# A Minibinder for a Bacterial Glutaredoxin, Change by Change

At the heart of our site sat a cysteine, held in a loop between a leucine and the start of a helix. It belonged to our target, a bacterial glutaredoxin, against which we will compare a series of variants of a 94-residue helical minibinder. All the structures and binding effects were computed, so experiments might tell a different story.

Here was the target: MKNVEIYTSPLCGFCHAAKRLLSQKGIDFAEVDVLADPDRKPEMVQRAKGSRTVPQIFVGDVHVGGCDDLYALERAGKLDQLLAA

And here was the starting binder: DKKVKEHFEFMSDIHRSMMKVFAKAYAKLKSKKEKKKLAKEVLKEMRKSFNDAHFFFIKQNDLSEKEIKAVSAIHKGFLDFADKFFGKVLKKLN

Computed backbone of the complex, before any changes:
């Protein structure tokens, strides 16, 4: 199963929604809190091709996007396929 | 109702997480001015997060009229609690 990373802030409602979906599906993920670790925000922006908002979700090297993008994959039945690839 | 319960749990998770962050940051500040600024900013962010989460939940689910009324009441309850709690905090700092 691919490694899942999510960049978050504790003050972000969409970050909580994204983490809730991952947890409900039993998916382990590494959380990068960009409020606690501000030095990790430039890393997120680079990986997200310039996007400066949280959340940003990555499955392996694949940039899923934000909360809306993650939920869209789940609705289409494609999130499990991405995780398994 | 399963969807209404899920909405409540979702809003509760946000509330708990943001209150924990507030309490931790608040405890580190020494100035009333900075504590006041923090409380105002956190209230603003909590209201935004509750609103974003609520309307996102409605967008992601096909809710009946009865279910919408129930989750709207829950949403208002979380907003009212945040307003009341931070109102008390700000009053103490004056």
């Amino acid at each position: 199963m691919k490694n899942v990373e999510i960049y978050t802030s504790p003050l972000c409602g969409f970050c909580h929604a994204a983490k809730r979906l991952l947890s409900q599906k039993g998916i382990d993920f590494a959380e990068v809190d960009v409020l606690a670790d501000p030095d990790r925000k430039p890393e997120m922006v680079q990986r997200a091709k310039g996007s400066r908002t949280v959340p940003q979700i990555f499955v392996g090297d694949v940039h899923v996007g934000g909360c809306d993008d993650l939920y869209a994959l789940e609705r289409a039945g494609k999130l499990d396929q991405l995780l398994a690839a | 109702d399963k969807k209404v319960k899920e909405h409540f749990e979702f809003m509760s998770d946000i509330h708990r997480s943001m209150m924990k962050v507030f309490a931790k940051a608040y405890a580190k500040l020494k100035s009333k001015k900075e504590k006041k600024k923090l409380a105002k900013e956190v209230l603003k962010e909590m209201r935004k997060s509750f609103n974003d989460a609520h309307f996102f939940f409605i967008k992601q689910n096909d809710l009946s009229e009865k279910e919408i009324k129930a989750v709207s009441a829950i949403h208002k309850g979380f907003l009212d609690f945040a307003d009341k709690f931070f109102g008390k905090v700000l009053k103490k700092l004056n």

On the binder's first helix, E9 and D13 formed salt bridges with target R20, while F10, I14, M18 and V21 lay along the target's helix and loop. On its second, S49 hydrogen-bonded to the target backbone, and D52, F56 and Q60 covered the area around target F14 and Y71. Each mutant was made from the best design so far, which I'll call the incumbent, and judged against it.

## F to V at position 56

Changing F to V at position 56 weakened predicted binding. The binder's ring had rested against target F14, A17, C67, D68 and Y71. The mutant could not be placed reliably, but valine was presumably too short to span that patch.

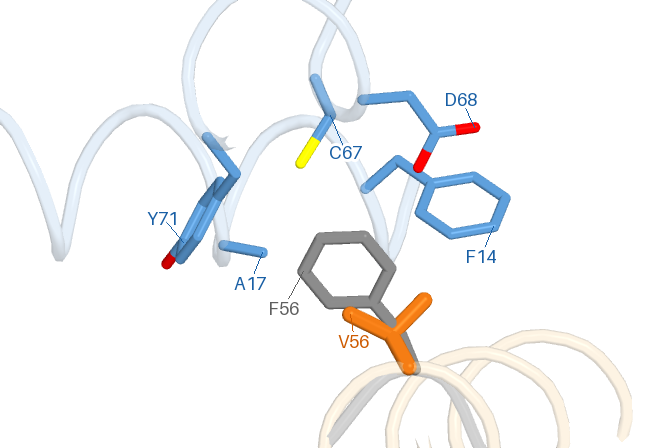
F to V at position 56, laid onto the earlier pose, with the old side chain gray, the new one orange, and target F14, A17, C67, D68 and Y71 blue. These views use one predicted model apiece and draw its polar contacts as dashes; the discussion ignores those that don't recur across predictions.

## S to N at position 49

What S to N at position 49 produced was weaker predicted binding. The serine had hydrogen-bonded to the backbone of target L11 and G13. Asparagine's placement was uncertain, though its larger amide may have fitted poorly so near the main chain.

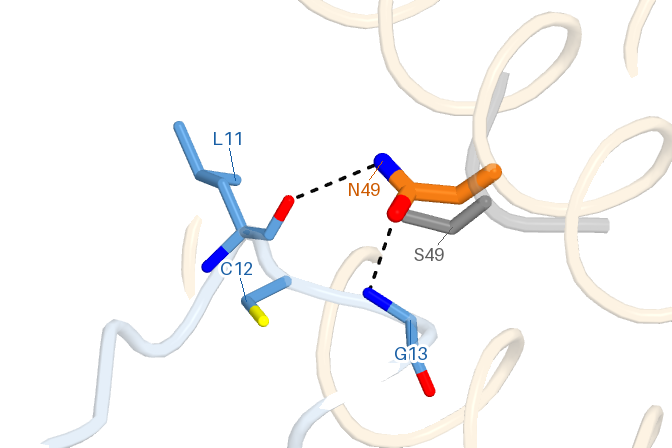
S to N at position 49, beside target L11, C12 and G13.

## F to Y at position 10

Following F to Y at position 10, the binder was expected to hold about as tightly as the incumbent. Phenylalanine had leaned on target H16, A17 and R20. No trustworthy structure showed what the added hydroxyl did, and the starting design stayed.

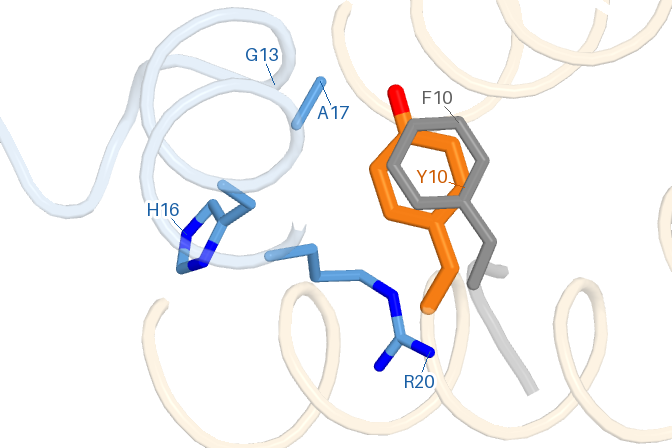
F to Y at position 10, with target G13, H16, A17 and R20.

## F to L at position 10

With F to L at position 10, predicted binding improved greatly. Leucine met the same target H16, A17 and R20, while binder V21 gained contact with target L35, and binder A53 with target G13. Perhaps a smaller hydrophobic side chain let both helices settle more snugly. This mutant became the incumbent.

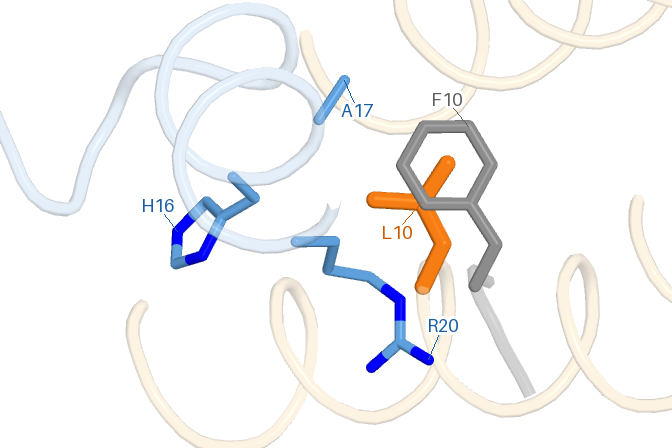
F to L at position 10, against target H16, A17 and R20.

## E to R at position 9, L to F at position 10, F to I at position 56

Together, E to R at position 9, L to F at position 10 and F to I at position 56 sharply weakened modelled binding, and left no dependable structure. The changes reversed a charge paired with target R20, undid the leucine, and removed the ring lying on target F14 and Y71. Any of them could have contributed.

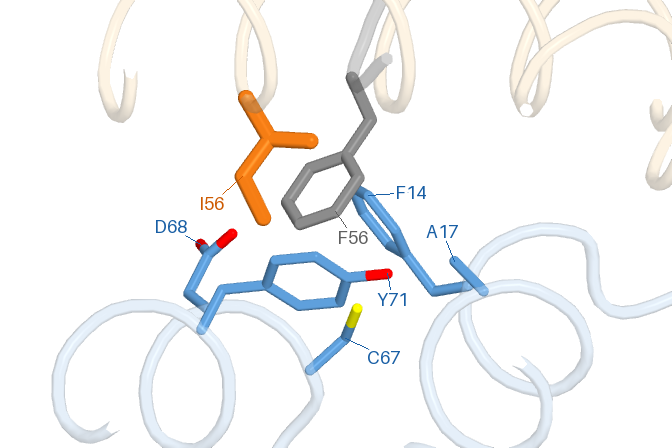
F to I at position 56, among target F14, A17, C67, D68 and Y71.

## S to G at position 17

The result of S to G at position 17 was weaker computed binding. This first-helix serine had hydrogen-bonded to the backbone of target P10, which glycine only grazed. Glycine also tends to loosen helices, which may have added to the cost.

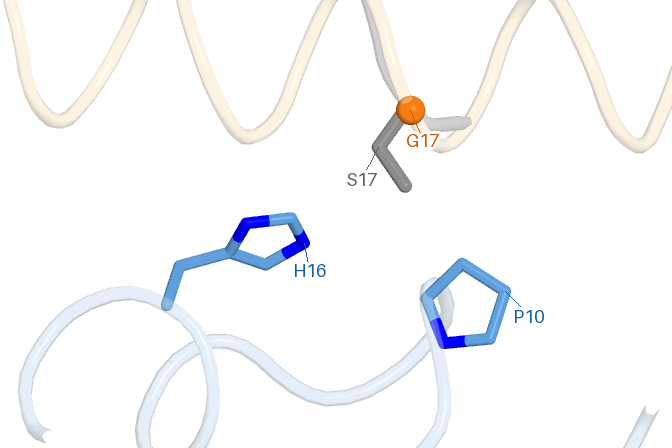
S to G at position 17, near target P10 and H16.

## F to L at position 56

After F to L at position 56, the binder was predicted to hold far less tightly. Leucine kept target F14 but lost A17, C67, D68 and Y71. Taken with the valine result, this suggested that the patch needed the breadth of a ring as well as hydrophobicity.

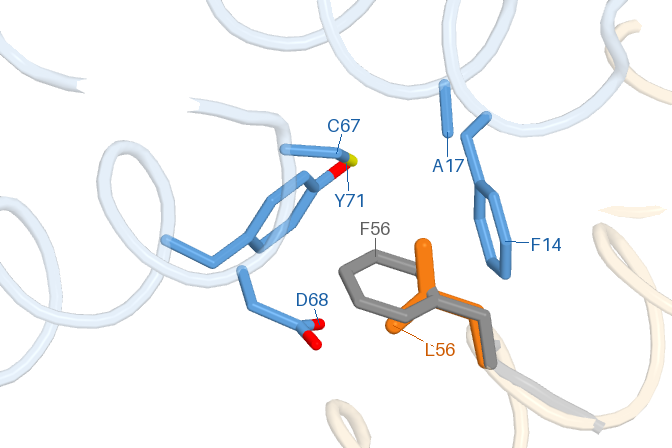
F to L at position 56, with target F14, A17, C67, D68 and Y71.

## D to R at position 13

As for D to R at position 13, predicted binding suffered badly. A salt bridge to target R20 gave way to neighboring positive charges, which probably repelled each other. Binder L10 also came away from target A17, and binder I14 from target G13.

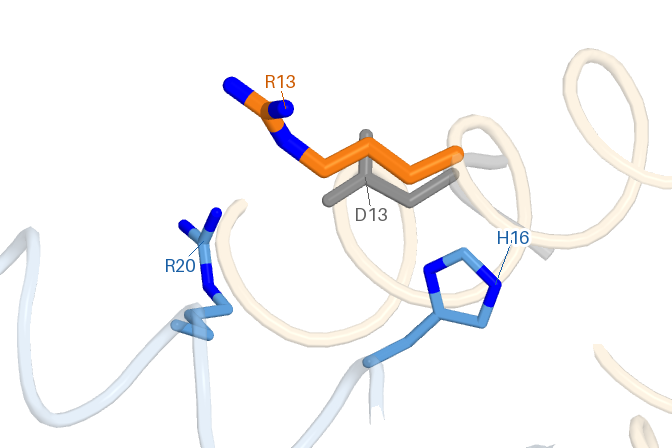
D to R at position 13, facing target H16 and R20.

## S to K at position 17

Changing S to K at position 17 greatly weakened modelled binding. The mutant's arrangement on the target was unclear, but a long, charged lysine plausibly lacked room where serine had bonded to the backbone of target P10.

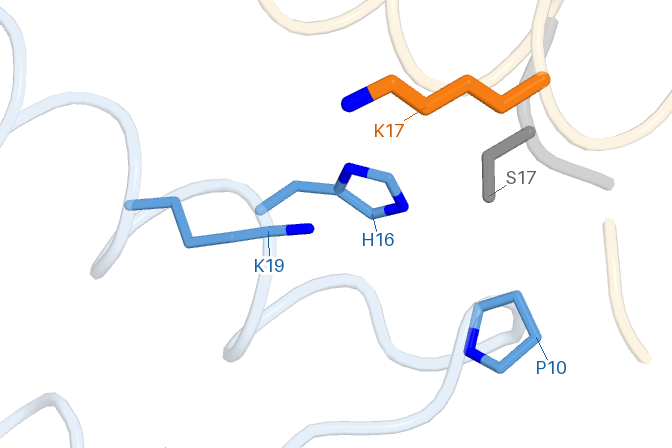
S to K at position 17, near target P10, H16 and K19.

## E to S at position 45

What E to S at position 45 produced was essentially unaltered predicted binding. From the second helix, either side chain merely brushed target L11. Binder S17 lost its hydrogen bond to target P10, hinting that this bond was dispensable. The incumbent kept its glutamate.

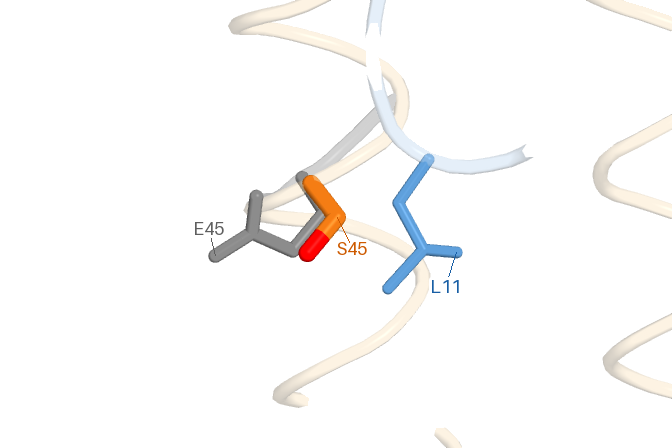
E to S at position 45, beside target L11.

## I to Y at position 14

Following I to Y at position 14, the binder was expected to grip much less tightly. Isoleucine had nestled against target G13 and H16. No convincing complex emerged with tyrosine, whose ring may have been too bulky for that spot.

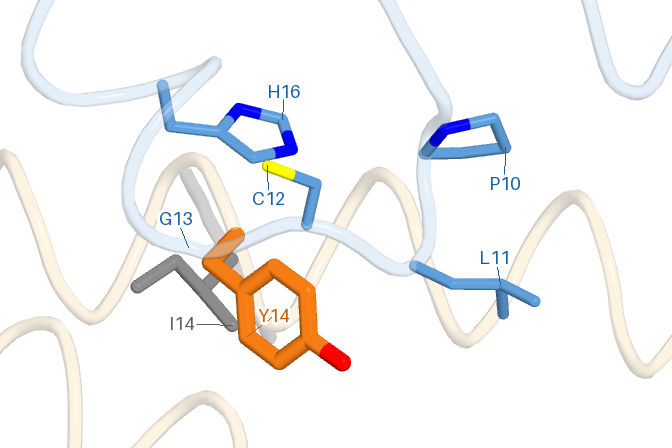
I to Y at position 14, with target P10, L11, C12, G13 and H16.

## L to S at position 10

With L to S at position 10, computed binding suffered severely, and the binder's placement became doubtful. Small, polar serine probably could not replace leucine's packing against target H16, A17 and R20. Leucine thus appeared to suit a middle ground between serine and the aromatic rings.

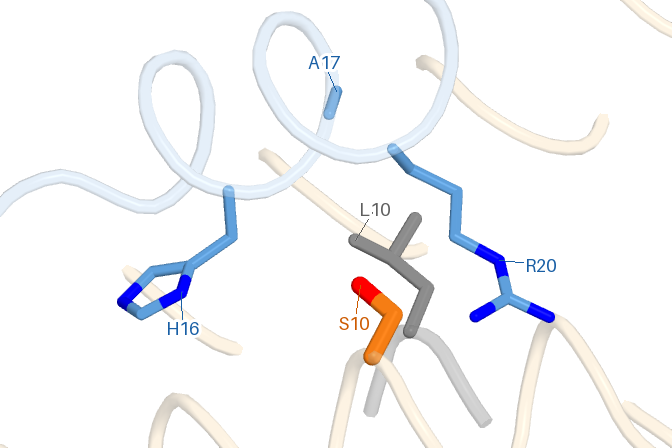
L to S at position 10, opposite target H16, A17 and R20.

## M to S at position 18

Changing M to S at position 18 strengthened predicted binding. Methionine had pressed on target L11, whereas serine scarcely reached it or target P10. Binder E45 now lay against that leucine, and binder V21 no longer did. The contacts did not clearly explain the gain, though methionine may have crowded the loop. This mutant took over as incumbent, carrying L10 and S18.

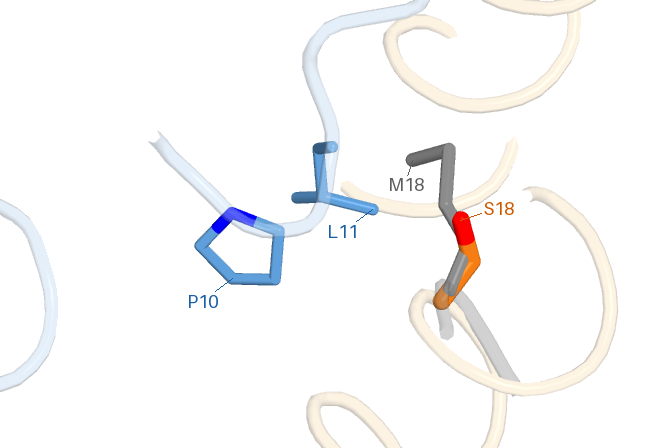
M to S at position 18, beside target P10 and L11.

## E to D at position 6, S to A at position 17, V to Y at position 21

What E to D at position 6, S to A at position 17 and V to Y at position 21 jointly produced was tighter predicted binding. Binder E6 had hardly reached target R20 and Q24, but D6 formed a salt bridge with that arginine. Alanine stayed against target P10 without serine's hydrogen bond, and tyrosine added target L11 to valine's partners, P10 and L35.

Meanwhile, binder I14 lost contact with target G13, and binder S49 lost its bond to the backbone of target L11. We cannot credit any one change, and all three passed into the new incumbent.

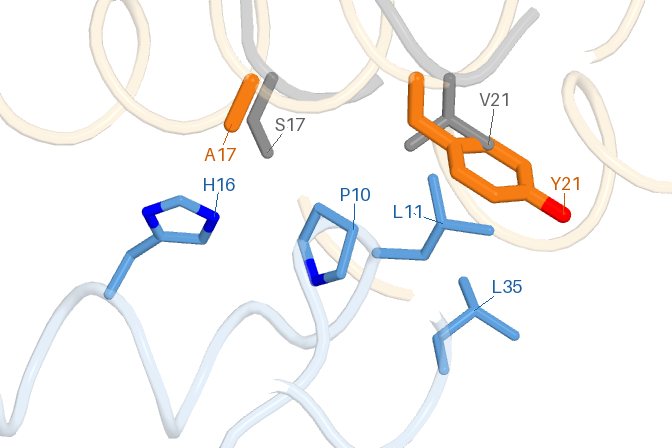
V to Y at position 21 and S to A at position 17, with target P10, L11, H16 and L35.

## Y to R at position 21

After Y to R at position 21, the binder was predicted to hold far less tightly. Arginine still reached target P10, L11 and L35, although binder A17 slipped off target P10. A flexible, charged side chain was probably a poor substitute for a ring on this nonpolar surface.

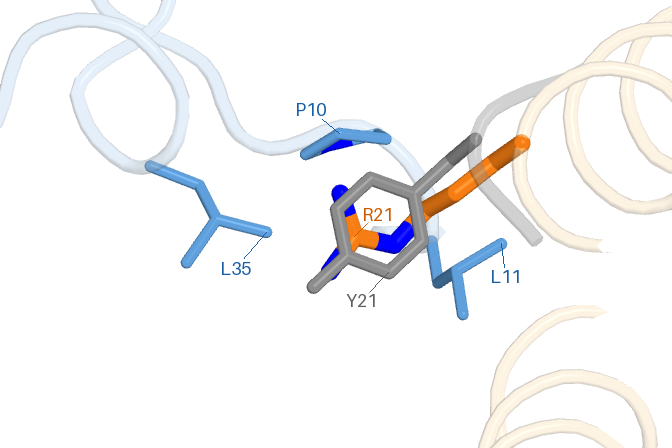
Y to R at position 21, against target P10, L11 and L35.

## S to Y at position 49

In the case of S to Y at position 49, modelled binding suffered heavily. The incumbent's serine had bonded to the backbone of target G13. Tyrosine gave no credible bound arrangement, and its bulk likely prevented so close an approach.

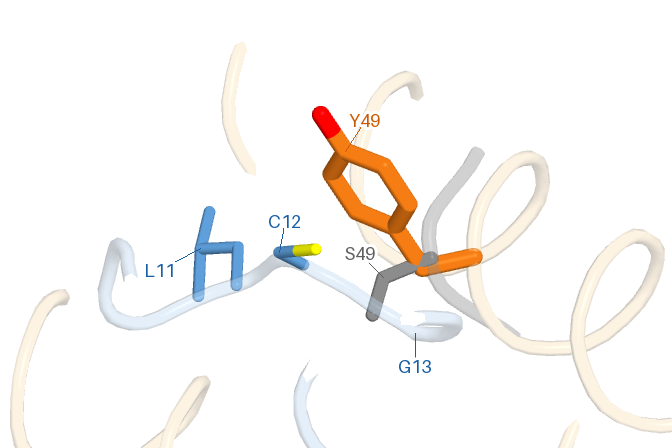
S to Y at position 49, near target L11, C12 and G13.

## S to D at position 49

Changing S to D at position 49 weakened predicted binding. Aspartate lay against target C12 and G13 and hydrogen-bonded to their backbone, while binder D13 gained contact with target H16, and binder I14 with target G13. Yet binder A17 left target P10, and binder A53 left target G13. Those losses, or the cost of burying a charge, may have outweighed the new contacts.

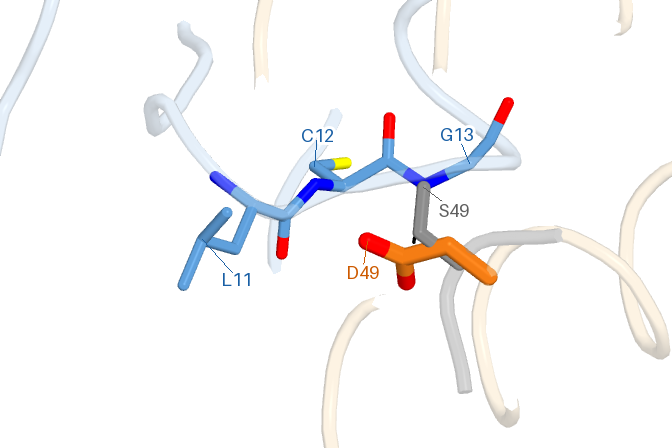
S to D at position 49, alongside target L11, C12 and G13.

## H to R at position 75

The result of H to R at position 75 was much the same computed binding. Neither side chain, out on the binder's third helix, made lasting contact with the target, and the incumbent stayed.

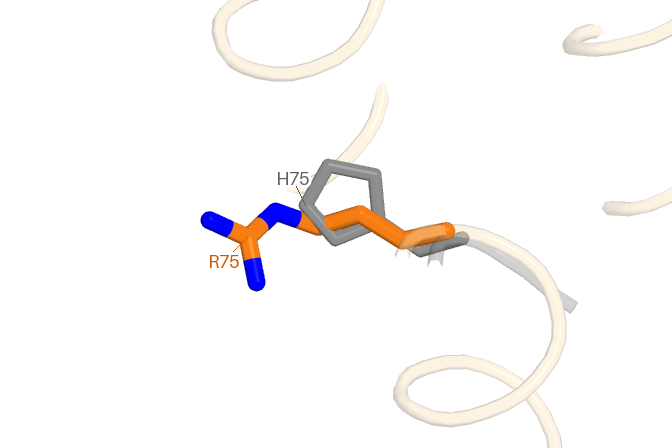
H to R at position 75, with no target residue near enough to draw.

## What this target wanted

The best design overall was the mutant that added D6, A17 and Y21 to L10 and S18, and its predicted binding was far better than the starting binder's.

Here was its sequence: DKKVKDHFELMSDIHRASMKYFAKAYAKLKSKKEKKKLAKEVLKEMRKSFNDAHFFFIKQNDLSEKEIKAVSAIHKGFLDFADKFFGKVLKKLN

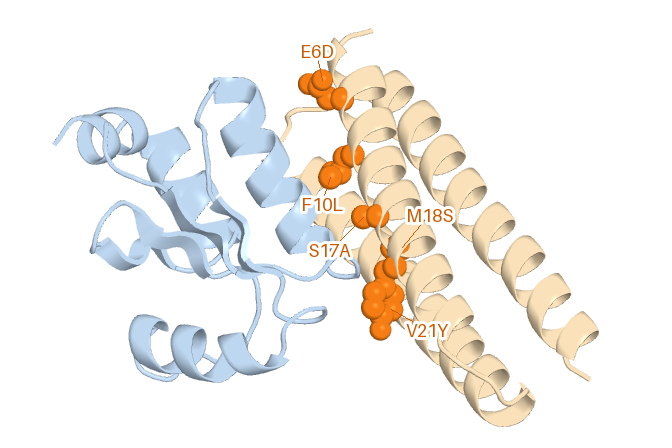
The whole final complex, with the target pale blue, the binder pale orange, and side chains that differ from the start as orange spheres.

So what should you take away? On the binder's first helix, the predictions favored acidic side chains at positions 6, 9 and 13 around target R20, although only position 13 was tested alone. They favored medium-sized aliphatic residues at 10 and 14 against target H16, and small ones at 17 and 18 beside the loop. At 21, tyrosine covered target P10, L11 and L35.

On the second helix, they favored a compact serine at 49 against the backbone of target G13, and phenylalanine at 56 across the patch from target F14 to Y71. They argued against positive charge at binder positions 13, 17 and 21, glycine at 17, serine or a ring at 10, tyrosine at 14, larger residues at 49, and smaller aliphatic ones at 56.